A glutamate, following a proline and a tyrosine in a surface loop, marks this site on GTP cyclohydrolase 1 type 2 from Peptoniphilaceae. The binder is a nanobody, numbered like the target straight along its chain. Every structure and binding effect described here is a computed prediction, and none has been measured.

Target sequence: MSYLKVEIFVPKKYVVELANDLNEADILKEGCYDYAFSTMEVEGHWRPLEGANPFDGTVGQVQTRPEVKMEFRIKEEEREEVQRIIDRVHPYEVPVVNYIPLA

Starting nanobody: QWQLVESGGGLVQAGGSLRLSCTASGFIFSLLRIGWYRQTAGNEREWVALIRSSGTIFYADSVKGRFTISRDNAKNTVYLQMNSLKPEDTAVYYCTAIEELGLYEYSEYWGQGTPVTVSS

Modelled complex:
Amino acid sequence: MSYLKVEIFVPKKYVVELANDLNEADILKEGCYDYAFSTMEVEGHWRPLEGANPFDGTVGQVQTRPEVKMEFRIKEEEREEVQRIIDRVHPYEVPVVNYIPLA
Amino acid sequence: QWQLVESGGGLVQAGGSLRLSCTASGFIFSLLRIGWYRQTAGNEREWVALIRSSGTIFYADSVKGRFTISRDNAKNTVYLQMNSLKPEDTAVYYCTAIEELGLYEYSEYWGQGTPVTVSS
């Protein structure tokens, strides 16, 4: 049985809805527990480069924004369903999501 | 100045159809993620349907097979075709849009809402 660690970087406003949808799909179930996930407050950093969209009063300037890192583990076969749930709830078109194989 | 303007709401008998429209201005429309929420009196807003800028579409289970979301980028408009309407579909329907502003930056926009009443 292959397991993946999932790390989702998401605005705090969406954490509860994302957790609820994942738990409804039995993704956050660990033995006799559900809603099994962890959160960490993080600060995202980026610098828009030339060719960035015209939100770019910020081109060339490093930006920061508070976000939440959500972490939990899944079975490898659950990856597609997890990604579909993220794509529905997450406000970004290309959210930052890491799938990390576990030993 | 941005605007999201809903239209097409109204009173309809059960089993009938309505088409809601959401016209967006002040955006690069093809880059918007647009969806519909609905709210009954005294309850939280409930997600209904979503179309991403990529064209990927999602529906809530309660409307799957009856509602169809589509977008027309030439008219800056998203449609919600609602067929086989039931009294439980009665709600104020809100158009929502998400505009990406940067790698970790977005804004969320809501229309005024358009009421839909389905009578038995």
């Amino acid at each position: 049985m292959s397991y993946l660690k999932v790390e989702i970087f998401v605005p705090k406003k969406y954490v509860v809805e994302l957790a609820n949808d994942l738990n409804e799909a039995d993704i956050l179930k660990e033995g006799c527990y559900d809603y099994a996930f962890s959160t960490m407050e993080v600060e995202g950093h980026w610098r828009p480069l030339e060719g960035a969209n015209p939100f770019d009063g910020t081109v060339g300037q490093v930006q920061t924004r508070p976000e939440v890192k959500m972490e939990f583990r899944i079975k490898e076969e659950e990856r597609e369903e997890v990604q579909r749930i993220i794509d529905r709830v997450h406000p970004y078109e290309v959210p930052v999501v890491n799938y990390i194989p576990l030993a | 100045q941005w605007q999201l303007v809903e239209s097409g709401g109204g009173l309809v008998q059960a089993g009938g159809s309505l088409r809601l429209s959401c016209t967006a201005s002040g955006f690069i429309f093809s880059l918007l993620r647009i969806g519909w929420y609905r709210q009954t009196a005294g309850n939280e807003r409930e997600w209904v349907a979503l179309i991403r800028s990529s064209g990927t579409i999602f529906y809530a289970d309660s409307v799957k097979g009856r509602f169809t979301i589509s977008r027309d980028n030439a008219k800056n408009t998203v449609y919600l075709q609602m067929n086989s309407l039931k009294p439980e579909d009665t709600a104020v329907y809100y158009c929502t849009a998400i505009e990406e502003l940067g790698l970790y930056e977005y804004s969320e926009y809501w229309g005024q809402g358009t009421p839909v009443t389905v009578s038995s």

The nanobody's CDR2 meets that glutamate, Glu93, while CDR3 lies across target Pro91, Tyr92 and Trp46. Each design is compared with the parent sequence, the best one so far, beginning with the starting nanobody.

What follows from G102A and Y106R in CDR3, where Gly102 grazes target Phe55 and Tyr106 rests against target Pro11, Tyr14, Pro91 and Tyr92? Predicted binding is greatly reduced, and the nanobody cannot be placed reliably. A charge may be unwelcome among those rings, or the loop may need glycine's flexibility.

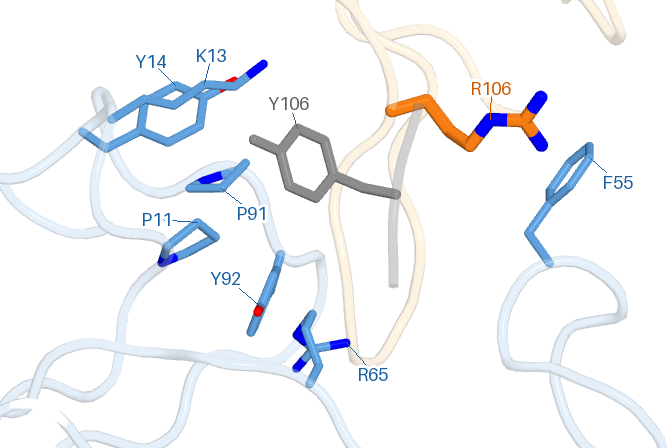
Y106R near target Pro11, Tyr14, Pro91 and Tyr92, with the old side chain gray, the new one orange and target residues blue. These views use one predicted model apiece and draw its polar contacts as dashes; the discussion ignores those that don't recur across predictions.

In CDR1, Arg33 hydrogen-bonds to the target backbone at Arg88 and His90, while CDR3's Glu100 touches target Tyr92 and bonds to the backbone of Glu93. How do R33Y and E100S fare together? The design scores below the parent sequence, with an uncertain pose. Either replacement could forfeit backbone hydrogen bonds, and their effects cannot be separated.

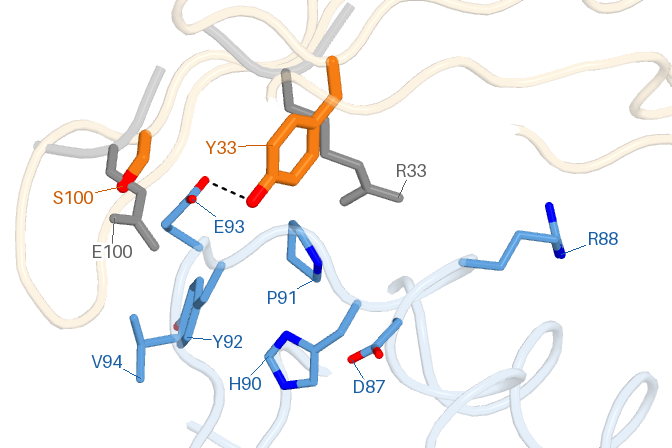
R33Y and E100S beside target Arg88, His90, Tyr92 and Glu93.

What if Y106L alone replaces the tyrosine lying on target Pro11, Tyr14, Pro91 and Tyr92? Predicted binding is essentially unchanged, and the parent sequence stays. Leucine keeps the Pro91 and Tyr92 contacts, and others appear, including binder Arg33 against Pro91. A nonpolar side chain seems sufficient here, even without a ring.

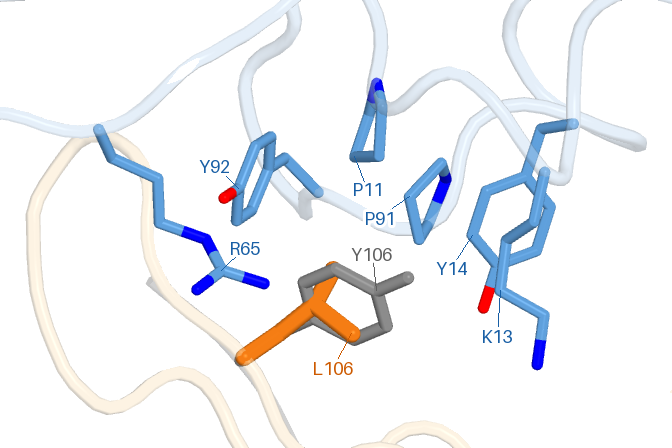
Y106L among target Pro11, Tyr14, Pro91 and Tyr92.

Ile34 in CDR1 has no lasting contact with the target, whereas Leu101 in CDR3 leans on target Phe55. What do I34M and L101E do? The design scores about level with the parent sequence and is not kept. Met34 likewise makes no steady contact, Glu101 only brushes target Asn53 and Asp56, and binder Tyr104 stops packing against target Arg65. The Phe55 contact appears dispensable.

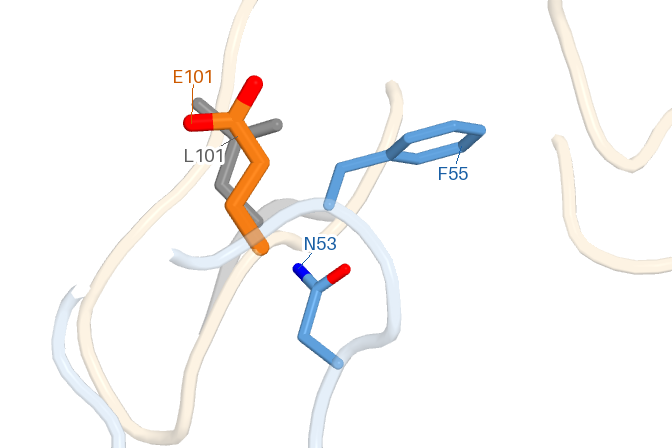
L101E with target Asn53 and Phe55.

Tyr104 in CDR3 lies against target Gly44, Trp46, Arg65 and Glu67, and its backbone hydrogen-bonds to Arg65 and Tyr92. What is the effect of Y104D? It is predicted to diminish binding sharply, leaving no dependable model of the complex. Aspartate probably cannot cover the surface the ring occupies, and it would bring negative charge toward Glu67.

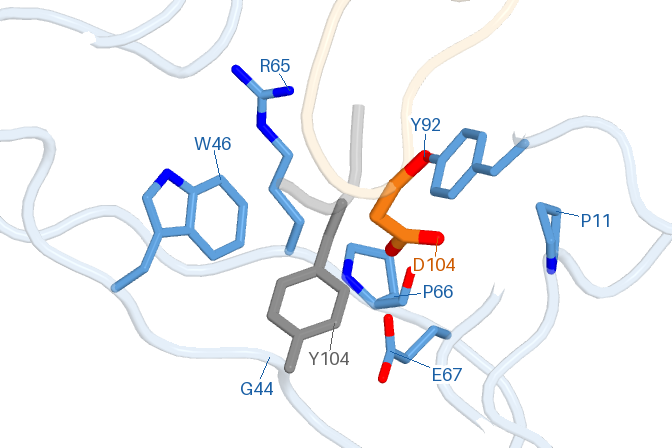
Y104D near target Gly44, Trp46, Arg65 and Glu67.

Arg52 in CDR2 packs against target Asp87 and Glu93, bonds to both backbones and forms a salt bridge with Glu93. Glu108 in CDR3 pairs with target Lys13 and hydrogen-bonds to Tyr14. How does a design with R52K and E108R compare? It scores far below the parent sequence, and its placement is unclear. Lysine lacks arginine's broad array of hydrogen-bond donors, and Arg108 would face a like charge, so either or both may be responsible.

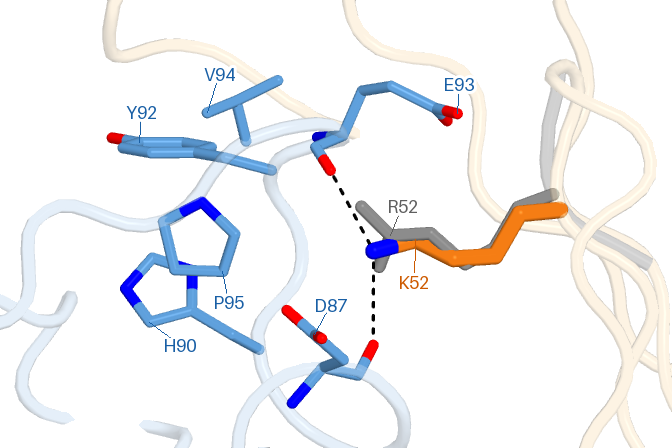
R52K beside target Asp87 and Glu93.

Suppose R52Y replaces that same arginine at target Asp87 and Glu93, while Y106F removes the hydroxyl from the ring beside target Pro91 and Tyr92. What happens? The pair is expected to hurt badly, and no trustworthy pose emerges. Since leucine is tolerated at binder position 106, losing the arginine is the likelier cause, though it is not tested alone.

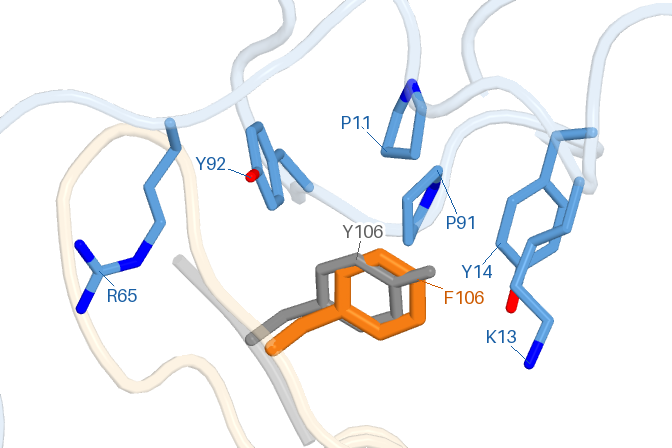
Y106F among target Pro11, Tyr14, Pro91 and Tyr92.

Ile98 in CDR3 sits against target Pro91. What does I98D do? Predicted binding is reduced by a wide margin, and the new contacts cannot be read with confidence. A plausible reason is that aspartate would have to shed water beside a nonpolar ring that offers no hydrogen bond in return.

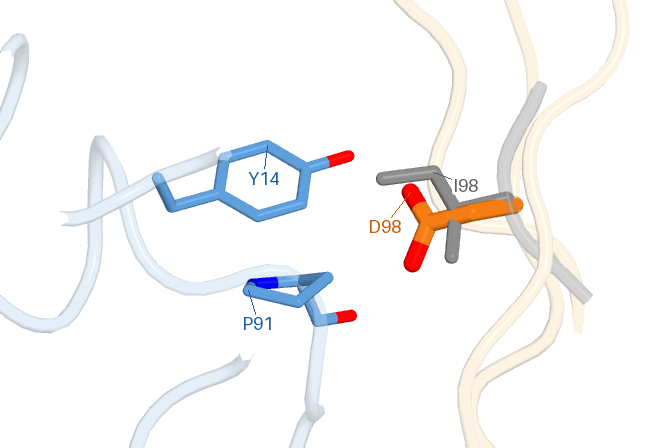
I98D, laid onto the earlier design's pose, with target Tyr14 and Pro91.

What comes of F58Y, adding a hydroxyl to the CDR2 phenylalanine that lies along Arg84, Asp87 and Arg88 of a target helix? The design scores below the parent sequence and has no reliable pose. The hydroxyl may be hard to accommodate against the helix, but there are no contacts to confirm this.

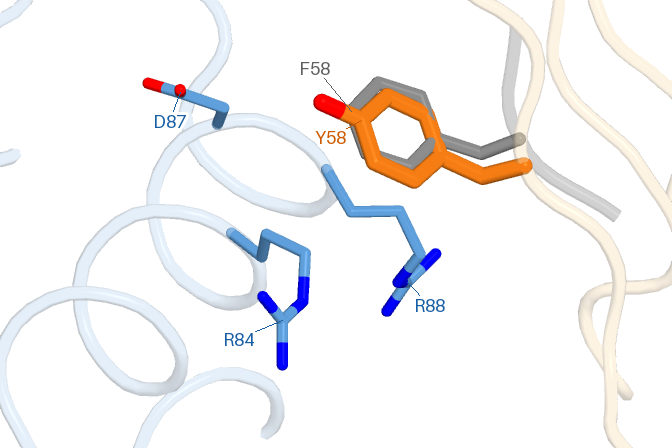
F58Y alongside target Arg84, Asp87 and Arg88.

Leu103 in CDR3 touches target Trp46. How does L103E fare? Predicted binding is about the same, so the parent sequence stands. Glu103 gives up Trp46 and bonds through its backbone to target Asp56. Binder Tyr37 and Glu105 gain contacts with target Glu17 and Phe55, respectively, while binder Ser53 and Tyr104 lose some of theirs. The gains and losses may roughly cancel.

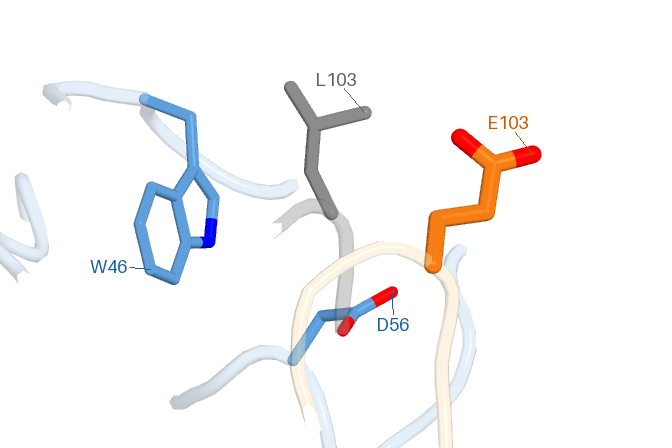
L103E with target Trp46 and Asp56.

What does L101E do on its own, replacing the leucine that rests on target Phe55? Predicted binding is again effectively unchanged, and the replacement is not carried forward. The glutamate merely skims target Asn53, which supports the idea that this side chain contributes little.

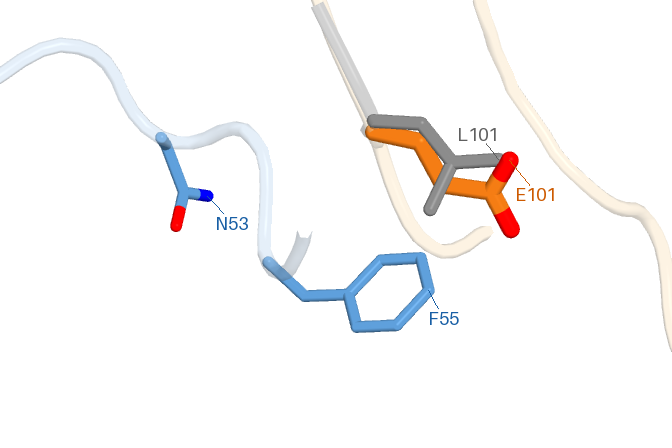
L101E as a single replacement, near target Asn53 and Phe55.

L103I reshapes the side chain on target Trp46, and Y106W enlarges the ring among target Pro11, Tyr14, Pro91 and Tyr92. What is their joint effect? They are predicted to diminish binding, and the pose is in doubt. Tryptophan may be too bulky, or isoleucine's branch next to the backbone may strain the loop.

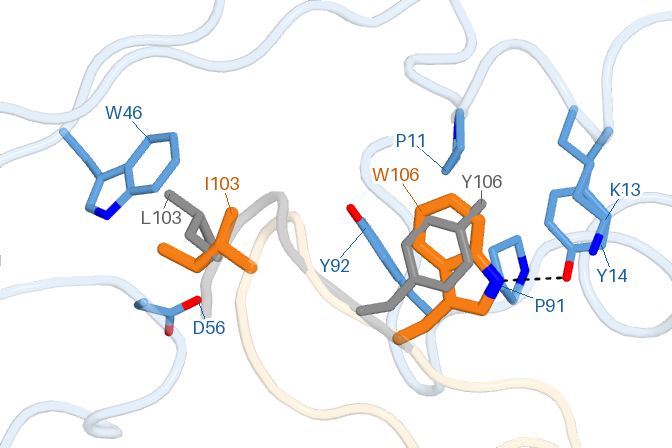
Y106W and L103I near target Tyr14, Trp46, Pro91 and Tyr92.

Glu105 in CDR3 makes only glancing contact with target Trp46, Arg65 and Tyr92. What if E105D shortens it by one carbon? The design scores far above the parent sequence and takes its place. Asp105 settles against Trp46 and Arg65 and forms a salt bridge with the arginine. Binder Tyr104 trades packing on target Arg65 for Val96, and binder Ile28 reaches target Pro54. The shorter side chain probably holds the same charge in a better position, with less flexibility to lose.

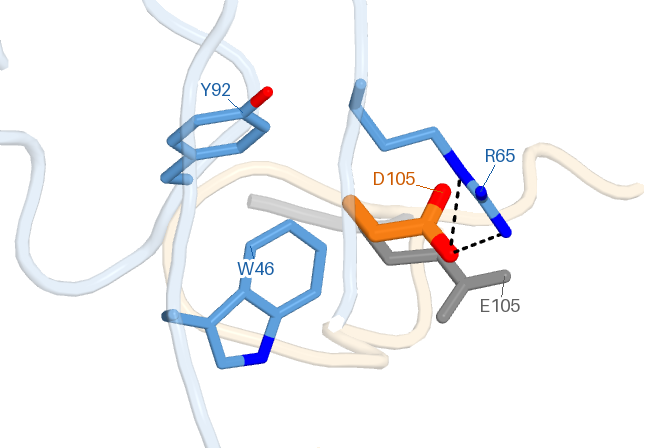
E105D beside target Trp46, Arg65 and Tyr92.

With Asp105 in place, binder Leu103 contacts target Trp46 and Val96. What follows from L103P? Predicted binding is practically unchanged, and leucine is retained. Proline keeps only the Trp46 contact, while binder Ser53 gains packing against target Glu93 and the backbone of binder Asp105 bonds to target Tyr92. The loop's shape here seems compatible with proline's rigid ring.

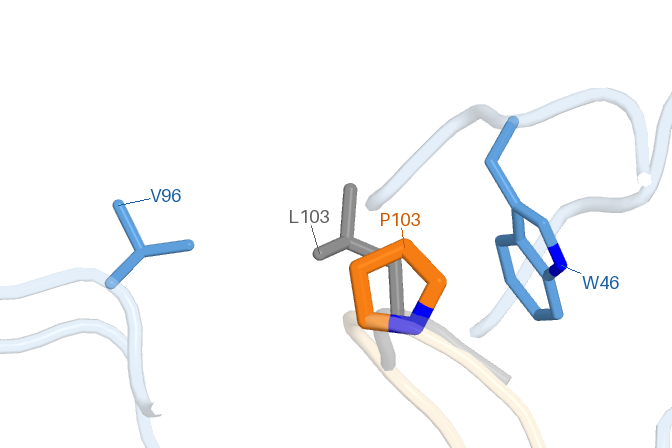
L103P with target Trp46 and Val96.

How does I98H compare, putting histidine in place of the isoleucine on target Pro91? It is expected to hurt. His98 scarcely reaches target Tyr14 and Pro91. Binder Arg33 shifts a backbone bond from target Arg88 to Tyr92, and binder Arg52 loses its packing against target Asp87, although CDR3 gains contacts elsewhere. Together with I98D, this suggests that Pro91 favors an aliphatic partner over a polar one.

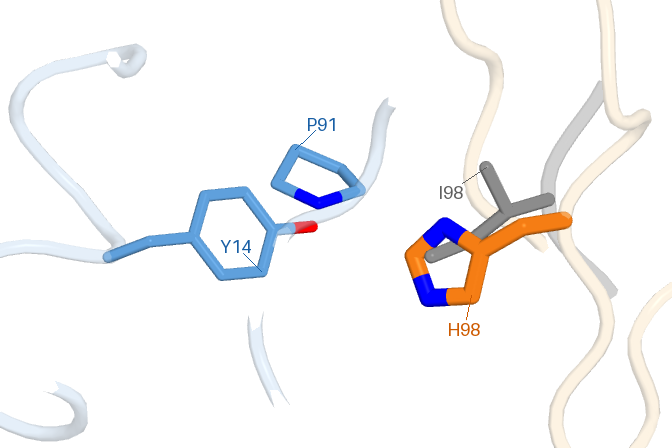
I98H near target Tyr14 and Pro91.

Binder Phe58 now rests on target Asp87 and Arg88, and binder Gly102 lightly touches target Trp46 and Asp56. What do F58Y and G102V do together? Predicted binding is greatly reduced, with no convincing placement. F58Y alone costs less, so valine may add a penalty by restricting the loop, but that comparison spans different parent sequences.

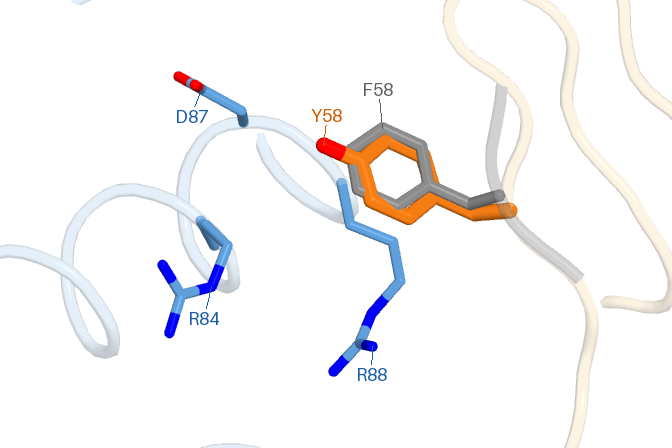
F58Y near target Arg84, Asp87 and Arg88.

Ser53 in CDR2 hydrogen-bonds to target Glu93 through both backbone and side chain, while binder Glu100 packs against target Tyr92 and Glu93 and bonds to the latter's backbone. What comes of S53R with E100Q? The pair is predicted to boost binding greatly, and this design becomes the parent sequence. Arg53 keeps the backbone bond and lies against Glu93, and Gln100 bonds to the target backbone at both Glu93 and Val94. Binder Asp105 gains a backbone bond to Tyr92, while binder Ile28 leaves target Pro54. Adding a positive charge and removing a negative one probably suits this acidic spot, although no new salt bridge appears and neither replacement can be credited alone.

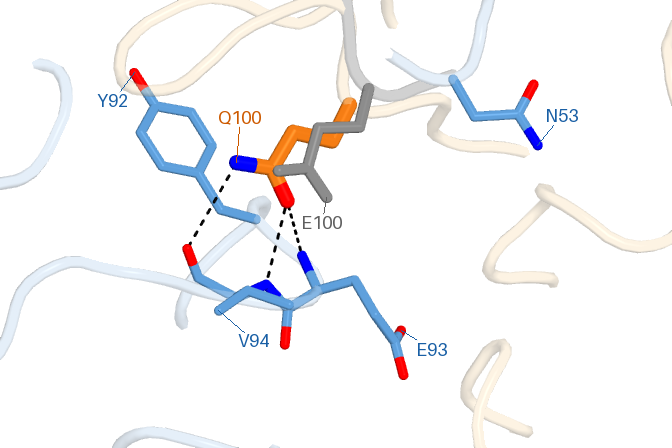
E100Q beside target Tyr92, Glu93 and Val94.

What happens when L103T puts threonine in place of the leucine on target Trp46 and Val96? The design scores far below the parent sequence. Thr103 hydrogen-bonds to target Asp56 instead, and binder Tyr104 also engages Asp56 while leaving target Phe9. Binder Arg53 and Gln100 lose their bonds to target Glu93 and Val94, respectively. Losing Trp46 is an incomplete explanation, because L103E does so harmlessly in the starting nanobody. Branching next to the backbone, shared by threonine and isoleucine, may push the loop out of position.

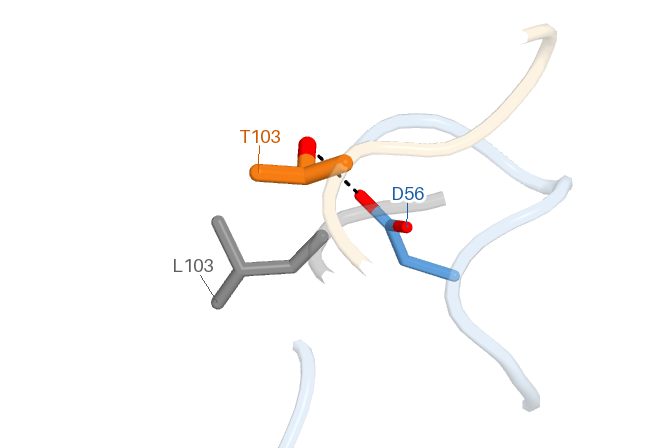
L103T near target Asp56, with the old binder laid onto the new pose.

The best design overall carries S53R, E100Q and E105D, scores far above the start and has a confidently predicted interface.

Final nanobody: QWQLVESGGGLVQAGGSLRLSCTASGFIFSLLRIGWYRQTAGNEREWVALIRRSGTIFYADSVKGRFTISRDNAKNTVYLQMNSLKPEDTAVYYCTAIEQLGLYDYSEYWGQGTPVTVSS

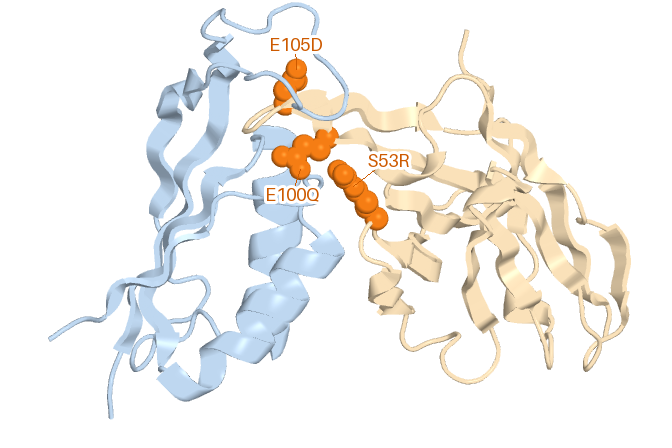
The whole final complex, with the target pale blue, the binder pale orange and the side chains from S53R, E100Q and E105D as orange spheres.

The predictions favor a binder that offers hydrogen-bond donors to the target's stretch from Asp87 to Val94 and positive charge near Glu93. Binder Arg33, Arg52, Arg53 and Gln100 fill these roles, though each position is changed only alongside another. Around target Trp46 and Arg65, they favor a large ring at binder position 104 and a short acid at 105. Nonpolar packing completes the core, with binder Ile98 on target Pro91, tyrosine or leucine at binder position 106, and binder Phe58 on the target helix. Binder Glu108 adds a salt bridge to target Lys13, while binder position 101 accepts either leucine or glutamate.

The predictions disfavor polar replacements at binder position 98, aspartate at 104, tyrosine at 58 and threonine at 103. Less directly, they argue against replacing binder Arg52 or Gly102. New hydrogen bonds to target Asp56 bring no predicted gain in these designs, where they come at the expense of existing contacts with target Glu93 and Trp46.